Side-chain changes in a nanobody against a TNT 1-94 Pol polyprotein

Target, from the retrovirus-related Pol polyprotein of transposon TNT 1-94 in Triticinae (possibly a single domain): MALRSKLDDIKKLDSSAITYFNKIKVLADTLTSIGRPLSDEEFASYVIKGLDAEYDNLAEAVHNAKPPLPPHELFSRLLFTEQRIEA

Starting binder, a 119-residue nanobody: QVQLVESGGGLVQAGGSLRLSCAASGYISSIYVIGWYRQAPGKERELVAGIITEDDFTYYADSVKGRFTISRDNAKNTVYLQMNSLKPEDTAVYYCAAPLSDGDYEKYWGQGTQVTVSS

In silico complex, binder last:
Amino acid sequence: MALRSKLDDIKKLDSSAITYFNKIKVLADTLTSIGRPLSDEEFASYVIKGLDAEYDNLAEAVHNAKPPLPPHELFSRLLFTEQRIEA
Amino acid sequence: QVQLVESGGGLVQAGGSLRLSCAASGYISSIYVIGWYRQAPGKERELVAGIITEDDFTYYADSVKGRFTISRDNAKNTVYLQMNSLKPEDTAVYYCAAPLSDGDYEKYWGQGTQVTVSS
């Protein structure tokens, strides 16, 4: 419960995609260690929720993915999107 | 690389208190979260408490909430676990550890510090 509340509060803002993703991944792994793992859909939702409007196209793609993107694919897309935004 | 070393365990009667220390040998700020874990004989290692180094946000296992407090002294590069109202079921070896993104978390368990609570 407290960890899910913290996950809702994490925002990317000025941090790199690597730093941002790892913060969420660490807390997700902590939830797994206590027997309360996130589904791929839940994990992706936390990642998308902390992104600003420049990432709206990524957020739409993630919401439409069937099946939900696994974390490694989500990371790759987040990294790619960040690079395009910063260009 | 940060190394974490536990201390402060001992024998205490039920209802008593102990304070455990987790000393870091390196930049504690390079670690996002530090946790206390425990393992009783014949049981799996379980989370007790954790602290996020960015903002000192804390979280606890339900079994210890209200009785244990995790805190950090950045100047001393140390994380503490204050354990109050101890019960015999708190008897375990206590470890501090830092989870890392690719599972290094599980590979850096130290020797731990024994806490024994007599009834």

The site was mostly helical, with the target's hydrophobic Leu3, Val26, Leu27 and Ile34 lying near its positively charged Lys6, Lys23 and Arg36. The binder met it with all three CDR loops and some framework. Numbering runs sequentially along each chain and follows no antibody scheme. Nothing was measured at the bench, so all structures and effects on binding here are a model's predictions.

Step 1 made P99A in CDR3, where the binder's Pro99 had packed against the target's Val26. The change was a large upgrade to predicted binding and became the running best. Ala99 still touched Val26, but the pose shifted: the binder's Ser101 and Gly103 formed backbone hydrogen bonds to the target's Asn22, and Ser101 also leaned on its Lys23. Removing the rigid proline ring probably let CDR3 settle along the helix.

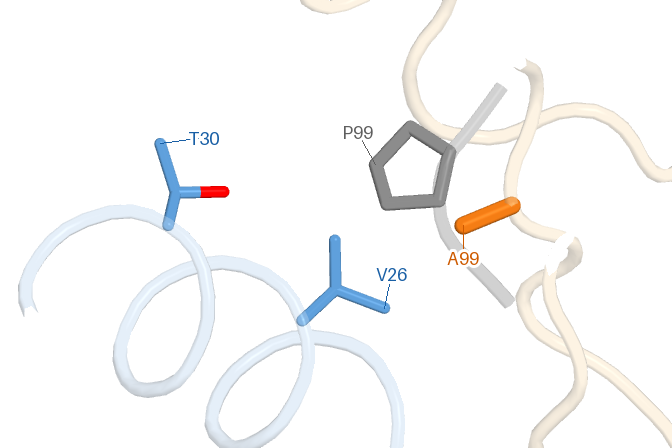
P99A beside the target's Val26 and Thr30, with the old side chain gray, the new one orange and target residues blue. Throughout, dashed lines are the polar contacts of just the one model drawn; the text counts only contacts that most of the models share.

Step 2 combined F57M in CDR2 with D102G and G103Y in CDR3. Phe57 had packed on the target's Ala2, Asp102 had grazed its Thr19 and Asn22, and Gly103 had hydrogen-bonded to Asn22. Against the running best, predicted binding was worse, and the set was dropped. Met57 reached further, to the target's Leu3 and Lys6, and the binder's Glu54 gained a salt bridge to Lys6, but Tyr103 only brushed Asn22. The lost backbone bond may have outweighed those gains, since glycine allows turns that other residues make poorly.

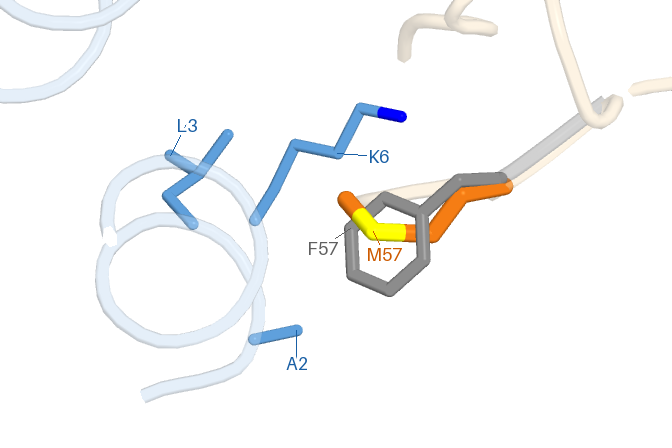
F57M with the target's Ala2, Leu3 and Lys6.

Step 3 tried Y59R in CDR2, where Tyr59 had rested on the target's Leu3 and Thr30. With arginine in place, the binder was predicted to fall far short of the running best, and tyrosine stayed. The model could not place this variant reliably. A flexible, positive side chain was probably a poor substitute for a flat ring on a largely nonpolar patch near the target's Arg36.

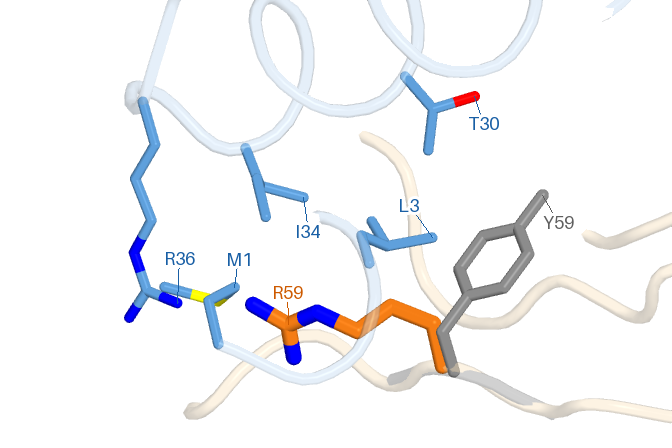
Y59R overlaid on the earlier pose, near the target's Leu3, Thr30, Ile34 and Arg36.

Step 4 joined D55Y in CDR2 to S101N and G103A. Asp55 had formed a salt bridge with the target's Lys6, while Ser101 and Gly103 held its Asn22 through their backbones. The computed verdict was much weaker binding, and none was kept. No dependable pose emerged. Losing the charge pair or disturbing the CDR3 turn could each have been responsible.

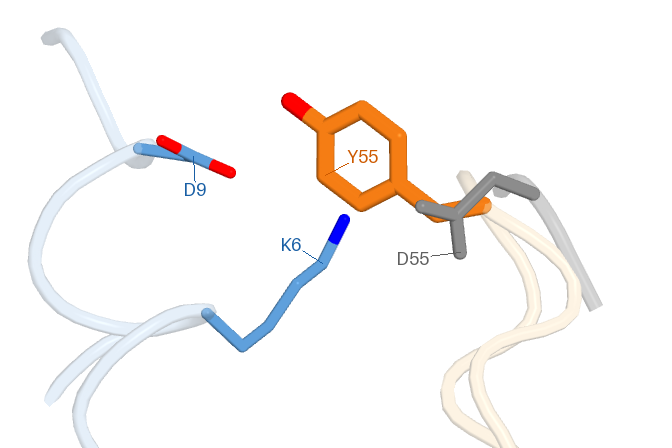
D55Y overlaid on the earlier pose, with the target's Lys6 and Asp9.

Step 5 made F57Y, adding a hydroxyl to the ring that lay against the target's Ala2. This left the modelled binder about as sticky as before, so Phe57 was retained. Tyr57 touched both Ala2 and the target's Lys6. The ring seemed to do the useful work, with the hydroxyl tolerated but adding little.

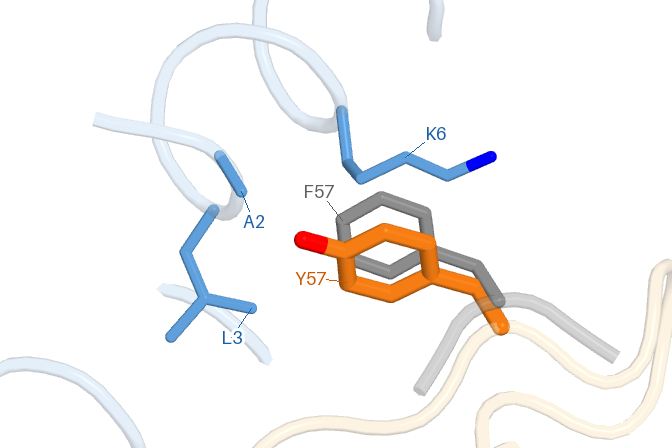
F57Y with the target's Ala2, Leu3 and Lys6.

Step 6 brought together Y32F in CDR1 and S101V and K107F in CDR3. Tyr32 had packed on the target's Lys23, Val26 and Leu27, Ser101 had contacted its Asn22 and Lys23, and Lys107 had no lasting partner. The predicted effect was favorable, and this became the running best. Phe32 kept the same neighbors, Val101 kept the backbone bond while adding packing against Asn22, and Phe107 stayed clear of the target. More nonpolar surface against the helix may have helped, though no single change could be credited.

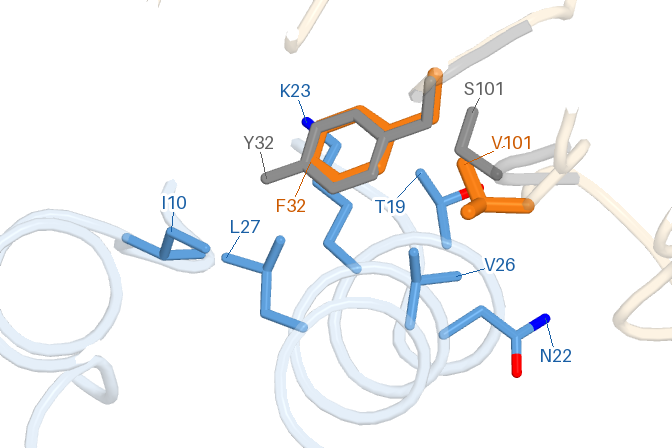
S101V and Y32F among the target's Asn22, Lys23, Val26 and Leu27.

Step 7 tried F32Y, V33M and V101L. Phe32 and Val33 had shared the target's Val26, with Phe32 also on its Lys23 and Leu27, and Val101 had sat against its Asn22 and Lys23. The set was a steep downgrade in predicted binding and was discarded. The binder's placement became uncertain. Each change added bulk, so crowding against the helix was a plausible cause.

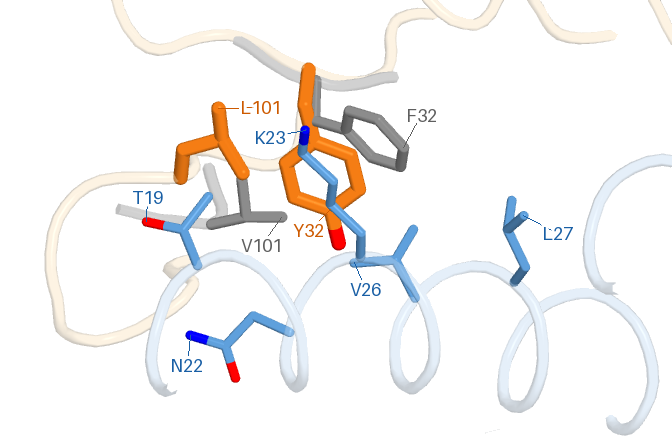
V101L and F32Y overlaid on the earlier pose, by the target's Asn22, Lys23, Val26 and Leu27.

Step 8 made F32W, Y59F and A99S. Phe32 had covered the target's Lys23, Val26 and Leu27, Tyr59 its Leu3 and Thr30, and Ala99 its Val26. Predicted binding came out far below the running best, which stood. With no trustworthy pose, the cause stayed open: an oversized ring at 32, a missing hydroxyl at 59 and a polar group beside Val26 were all candidates.

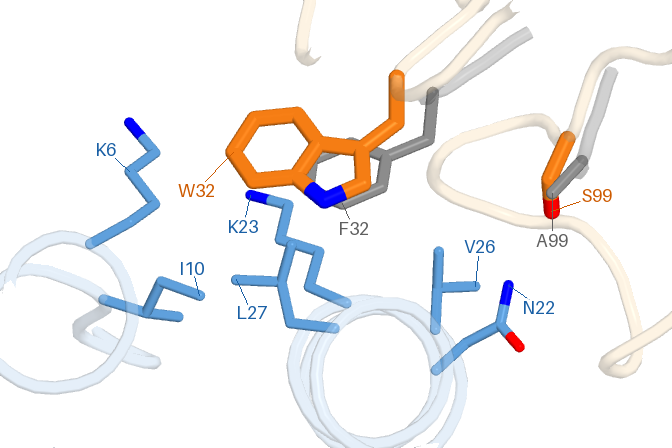
F32W and A99S near the target's Lys23, Val26 and Leu27.

Step 9 made Y105L in CDR3. Tyr105 had packed on the target's Lys25 and Val26 and hydrogen-bonded to its Asp29. With leucine there, the binder was predicted to underperform the running best badly, so the change was set aside. The model found no convincing arrangement. Leucine has neither the broad ring nor the hydroxyl, and in this version of the loop apparently nothing made up for them.

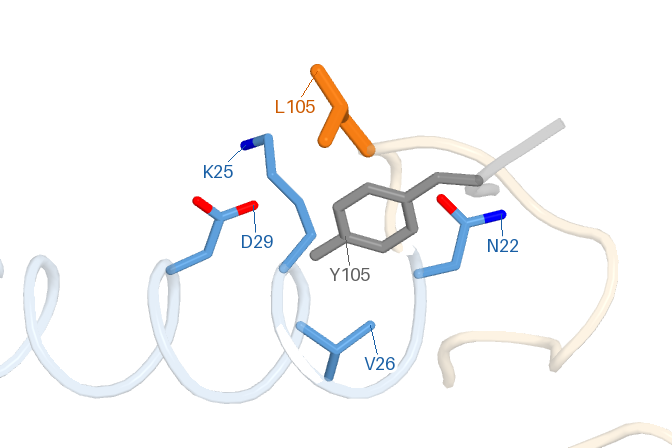
Y105L overlaid on the earlier pose, with the target's Asn22, Lys25, Val26 and Asp29.

Step 10 combined F32V, D55E and G103K, altering the ring on the target's Lys23, Val26 and Leu27, the salt bridge to its Lys6 and the glycine bonded to its Asn22. The verdict on predicted binding was a sharp decline, and the set was dropped. No pose could be trusted. Valine may have underfilled the ring's space, while glutamate changed the acid's reach and lysine burdened the turn.

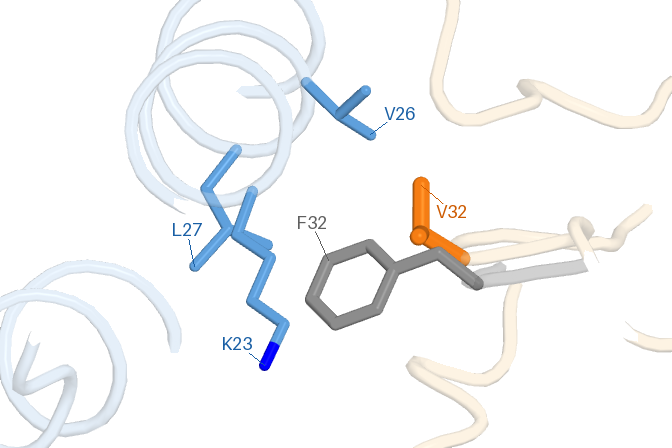
F32V with the target's Lys23, Val26 and Leu27.

Step 11 tried F57E. In the running best, Phe57 lay on the target's Ala2 and Lys6. The change made the binder far less sticky in the model and was not kept. No settled pose was found. Although an acid near lysine might look attractive, this position probably needed nonpolar surface against Ala2 and the lysine's carbon chain, which tyrosine had preserved.

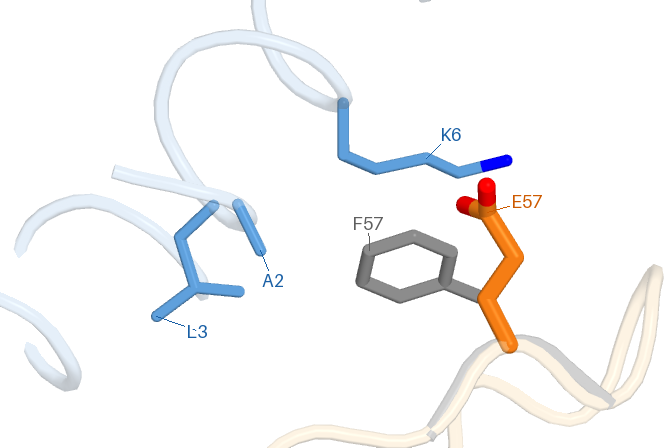
F57E overlaid on the earlier pose, with the target's Ala2, Leu3 and Lys6.

Step 12 made F32Y, A99V and G103D. Phe32 and Ala99 had both touched the target's Val26, and Gly103 had bonded to its Asn22. The computed effect was strongly unfavorable, leaving the running best unchanged. The complex could not be modelled with confidence. Tyr32 had been workable in earlier designs, so suspicion fell more on the branched side chain at 99 or the loss of glycine.

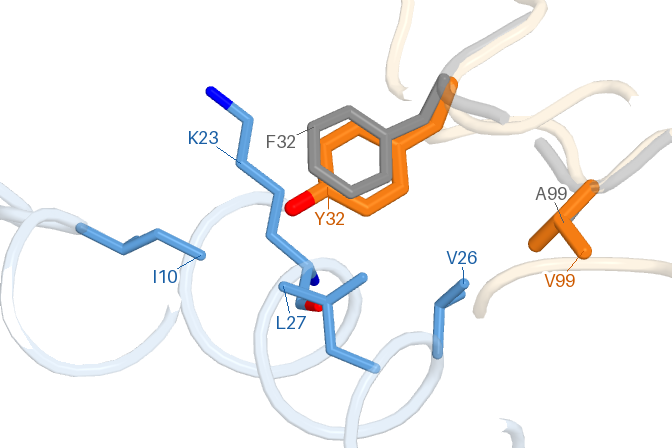
F32Y and A99V overlaid on the earlier pose, near the target's Lys23, Val26 and Leu27.

Step 13 combined I34M in CDR1 with D104P and Y105L in CDR3. The binder's Ile34 had made no steady contact, Asp104 had skimmed the target's Asn22, and Tyr105 had engaged its Lys25, Val26 and Asp29. Together they were a predicted upgrade and became the running best. Leu105 packed on Asn22, Lys25 and Val26 without the bond to Asp29, while the binder's Phe32 and Val33 lost touch with Val26. Met34 stayed off the target, and Pro104 only skimmed Asn22. Since Y105L alone had fared so poorly, its companions evidently mattered, perhaps through proline shaping the loop or methionine repacking the nanobody.

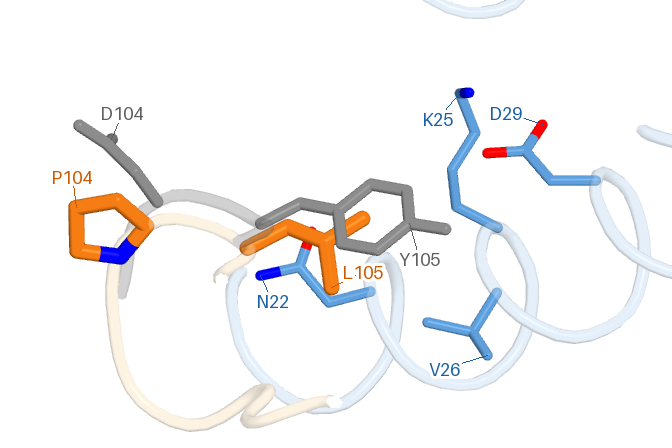
Y105L and D104P with the target's Asn22, Lys25, Val26 and Asp29.

Step 14 tried I52W in CDR2 with A99F and V101D. Ile52 had packed on the target's Lys6 and Leu27, Ala99 on its Val26, and Val101 on its Asn22 and Lys23. Compared with the running best, predicted binding was much worse, and all were discarded. The model gave no reliable placement. Large rings may not have fitted where compact residues had sat, and aspartate put charge at a packing position.

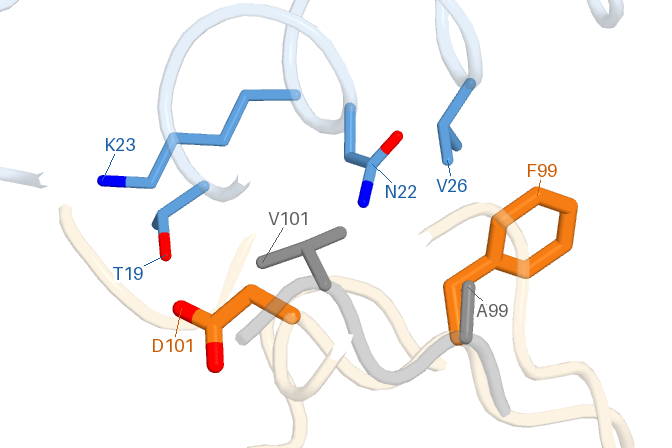
V101D and A99F overlaid on the earlier pose, by the target's Asn22, Lys23 and Val26.

Step 15 made I52Q, D102T and G103W. Ile52 had lain against the target's Lys6 and Leu27, Asp102 by now hydrogen-bonded to its Thr19, and Gly103 bonded to its Asn22. With these in place, the binder trailed the running best by a wide predicted margin and was dropped. Its pose was unresolved. A polar group by Leu27 or a reshaped CDR3 tip could have explained this.

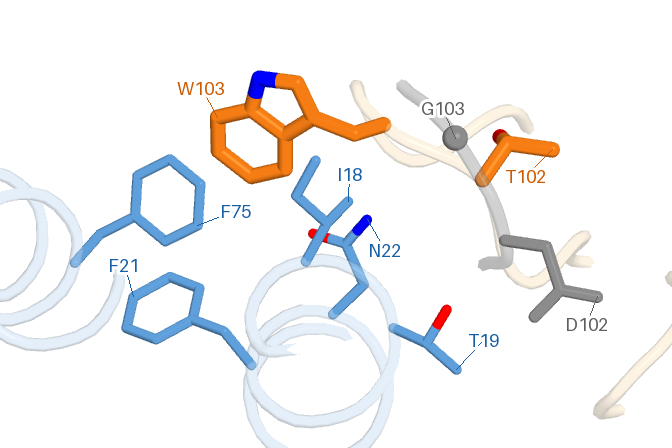
G103W and D102T overlaid on the earlier pose, near the target's Ile18, Thr19, Phe21 and Asn22.

Step 16 combined E54D in CDR2 with V101L and E106T in CDR3. Glu54 had paired with the target's Lys23, Val101 had contacted its Asn22 and Lys23, and Glu106 had no regular partner. The modelled verdict was much weaker binding, so none was adopted. Asp54 bridged to the target's Lys6 as well as Lys23, Leu101 kept valine's contacts, Thr106 stayed free, and the binder's Val33 regained the target's Val26. However, the hydrogen bonds from Asp102 to Thr19 and from Gly103 to Asn22 disappeared, suggesting a displaced CDR3 tip.

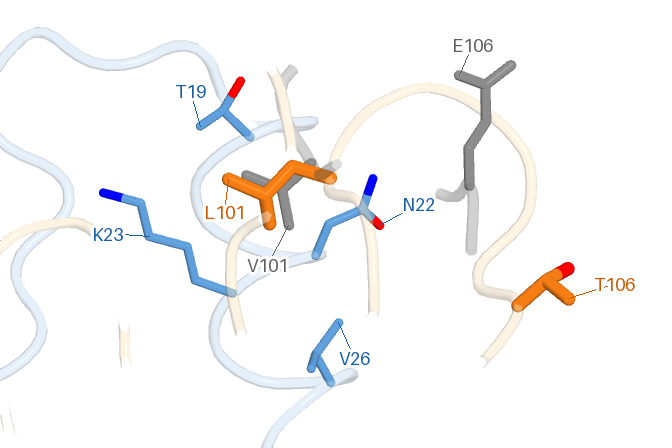
V101L and E106T with the target's Thr19, Asn22, Lys23 and Val26.

Step 17 tried F32Y, E54D and V101L. All three old residues had touched the target's Lys23, with Phe32 also on its Leu27 and Val101 on its Asn22. The modelled binder became much less sticky, and the running best stood. Tyr32 lost Leu27, Asp54 switched to the target's Lys6, and the binder's Val33 regained the target's Val26 as Leu105 lost it. Leu101 kept valine's contacts, but the bonds from Asp102 and Gly103 vanished again. This implicated the shared E54D or V101L, with the longer leucine beside the tip the likelier cause.

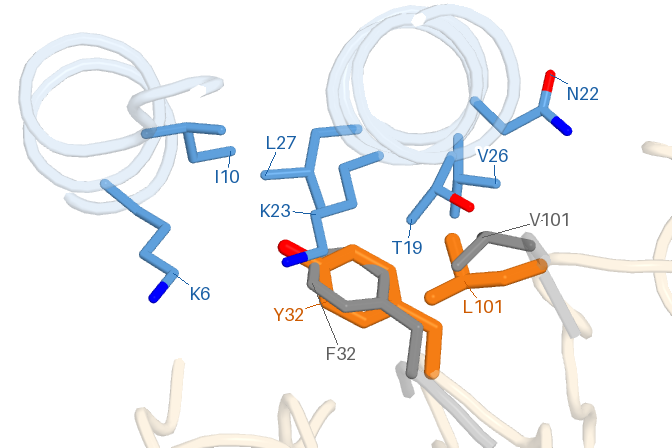
V101L and F32Y among the target's Thr19, Asn22, Lys23, Val26 and Leu27.

Step 18 made D55N, replacing the acid paired with the target's Lys6 by an amide of similar size. The predicted effect was unfavorable, and Asp55 stayed. Asn55 hardly reached Lys6. With the shape nearly unchanged, the loss pointed to the negative charge as the useful feature.

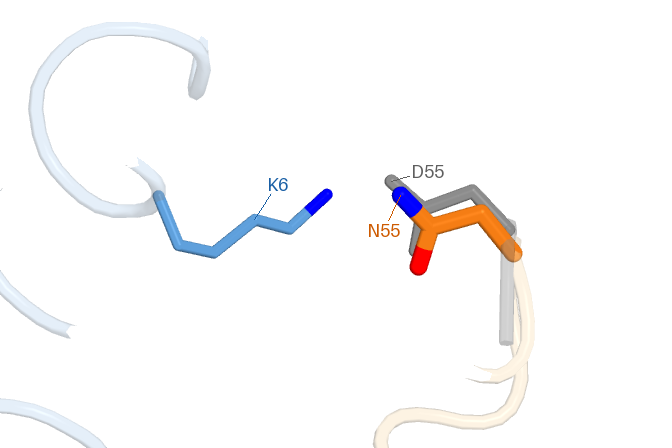
D55N with the target's Lys6.

Step 19 combined F32N, D55E and A99S. Phe32 had packed on the target's Lys23 and Leu27, Asp55 had paired with its Lys6, and Ala99 had touched its Val26. The set was a large downgrade to predicted binding and was not kept. The binder took a different pose, with Asn32 bonded to the target's Asn22, Glu55 bonded to its Ser16 and Thr19 and resting on Ile18, and Ser99 grazing its Lys25 and Asp29. These mostly polar contacts apparently could not replace the original packing and salt bridge.

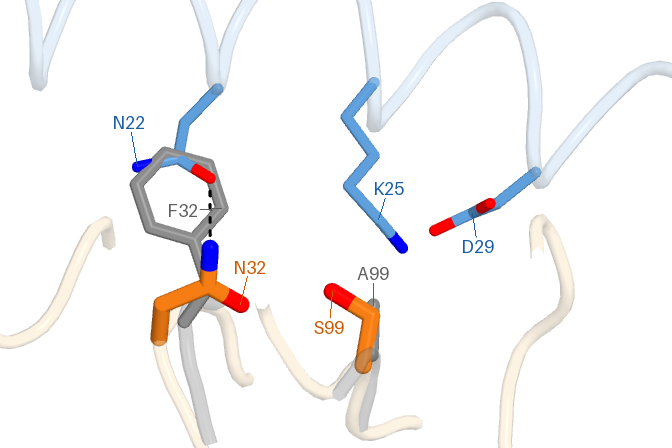
F32N and A99S, with the old binder overlaid on the new pose, near the target's Asn22, Lys25 and Asp29.

The best design overall came from step 13 and carried Y32F, I34M, P99A, S101V, D104P, Y105L and K107F. It was predicted to bind far better than the start, with a confidently modelled interface.

Its sequence: QVQLVESGGGLVQAGGSLRLSCAASGYISSIFVMGWYRQAPGKERELVAGIITEDDFTYYADSVKGRFTISRDNAKNTVYLQMNSLKPEDTAVYYCAAALVDGPLEFYWGQGTQVTVSS

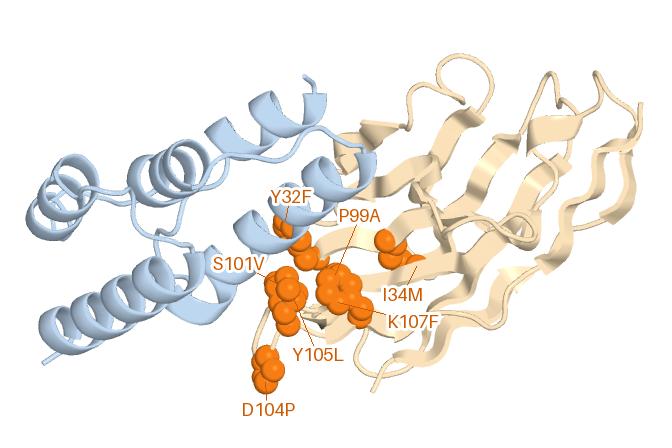
The whole final complex, with the target pale blue, the binder pale orange and side chains that differ from the start as orange spheres.

For this target, the predictions favored close-fitting nonpolar side chains along the helix: Phe32 and Ile52 against the target's Leu27, a small Ala99 against its Val26, and Val101 against its Asn22 and Lys23. They favored a CDR3 tip that kept Asp102 bonded to the target's Thr19 and Gly103 to its Asn22. Leu105 suited the target's Lys25 and Val26 only when introduced with Pro104 and Met34. Toward the target's N-terminus, they favored phenylalanine or tyrosine at 57 and tyrosine at 59. The binder's acidic Glu54, Asp55 and Asp62 met the target's Lys23, Lys6 and Arg36 respectively, and its Leu47 covered the target's Ile34, though the framework positions 47 and 62 were never varied.

The predictions argued most directly against proline at 99, glutamate at 57, arginine at 59 and loss of the charge at 55. Replacing Gly103 or Ile52, putting leucine at 101, or moving away from Phe32 or Ala99 once they were in place also accompanied weaker predicted binding, but always alongside other changes, so those warnings were less certain.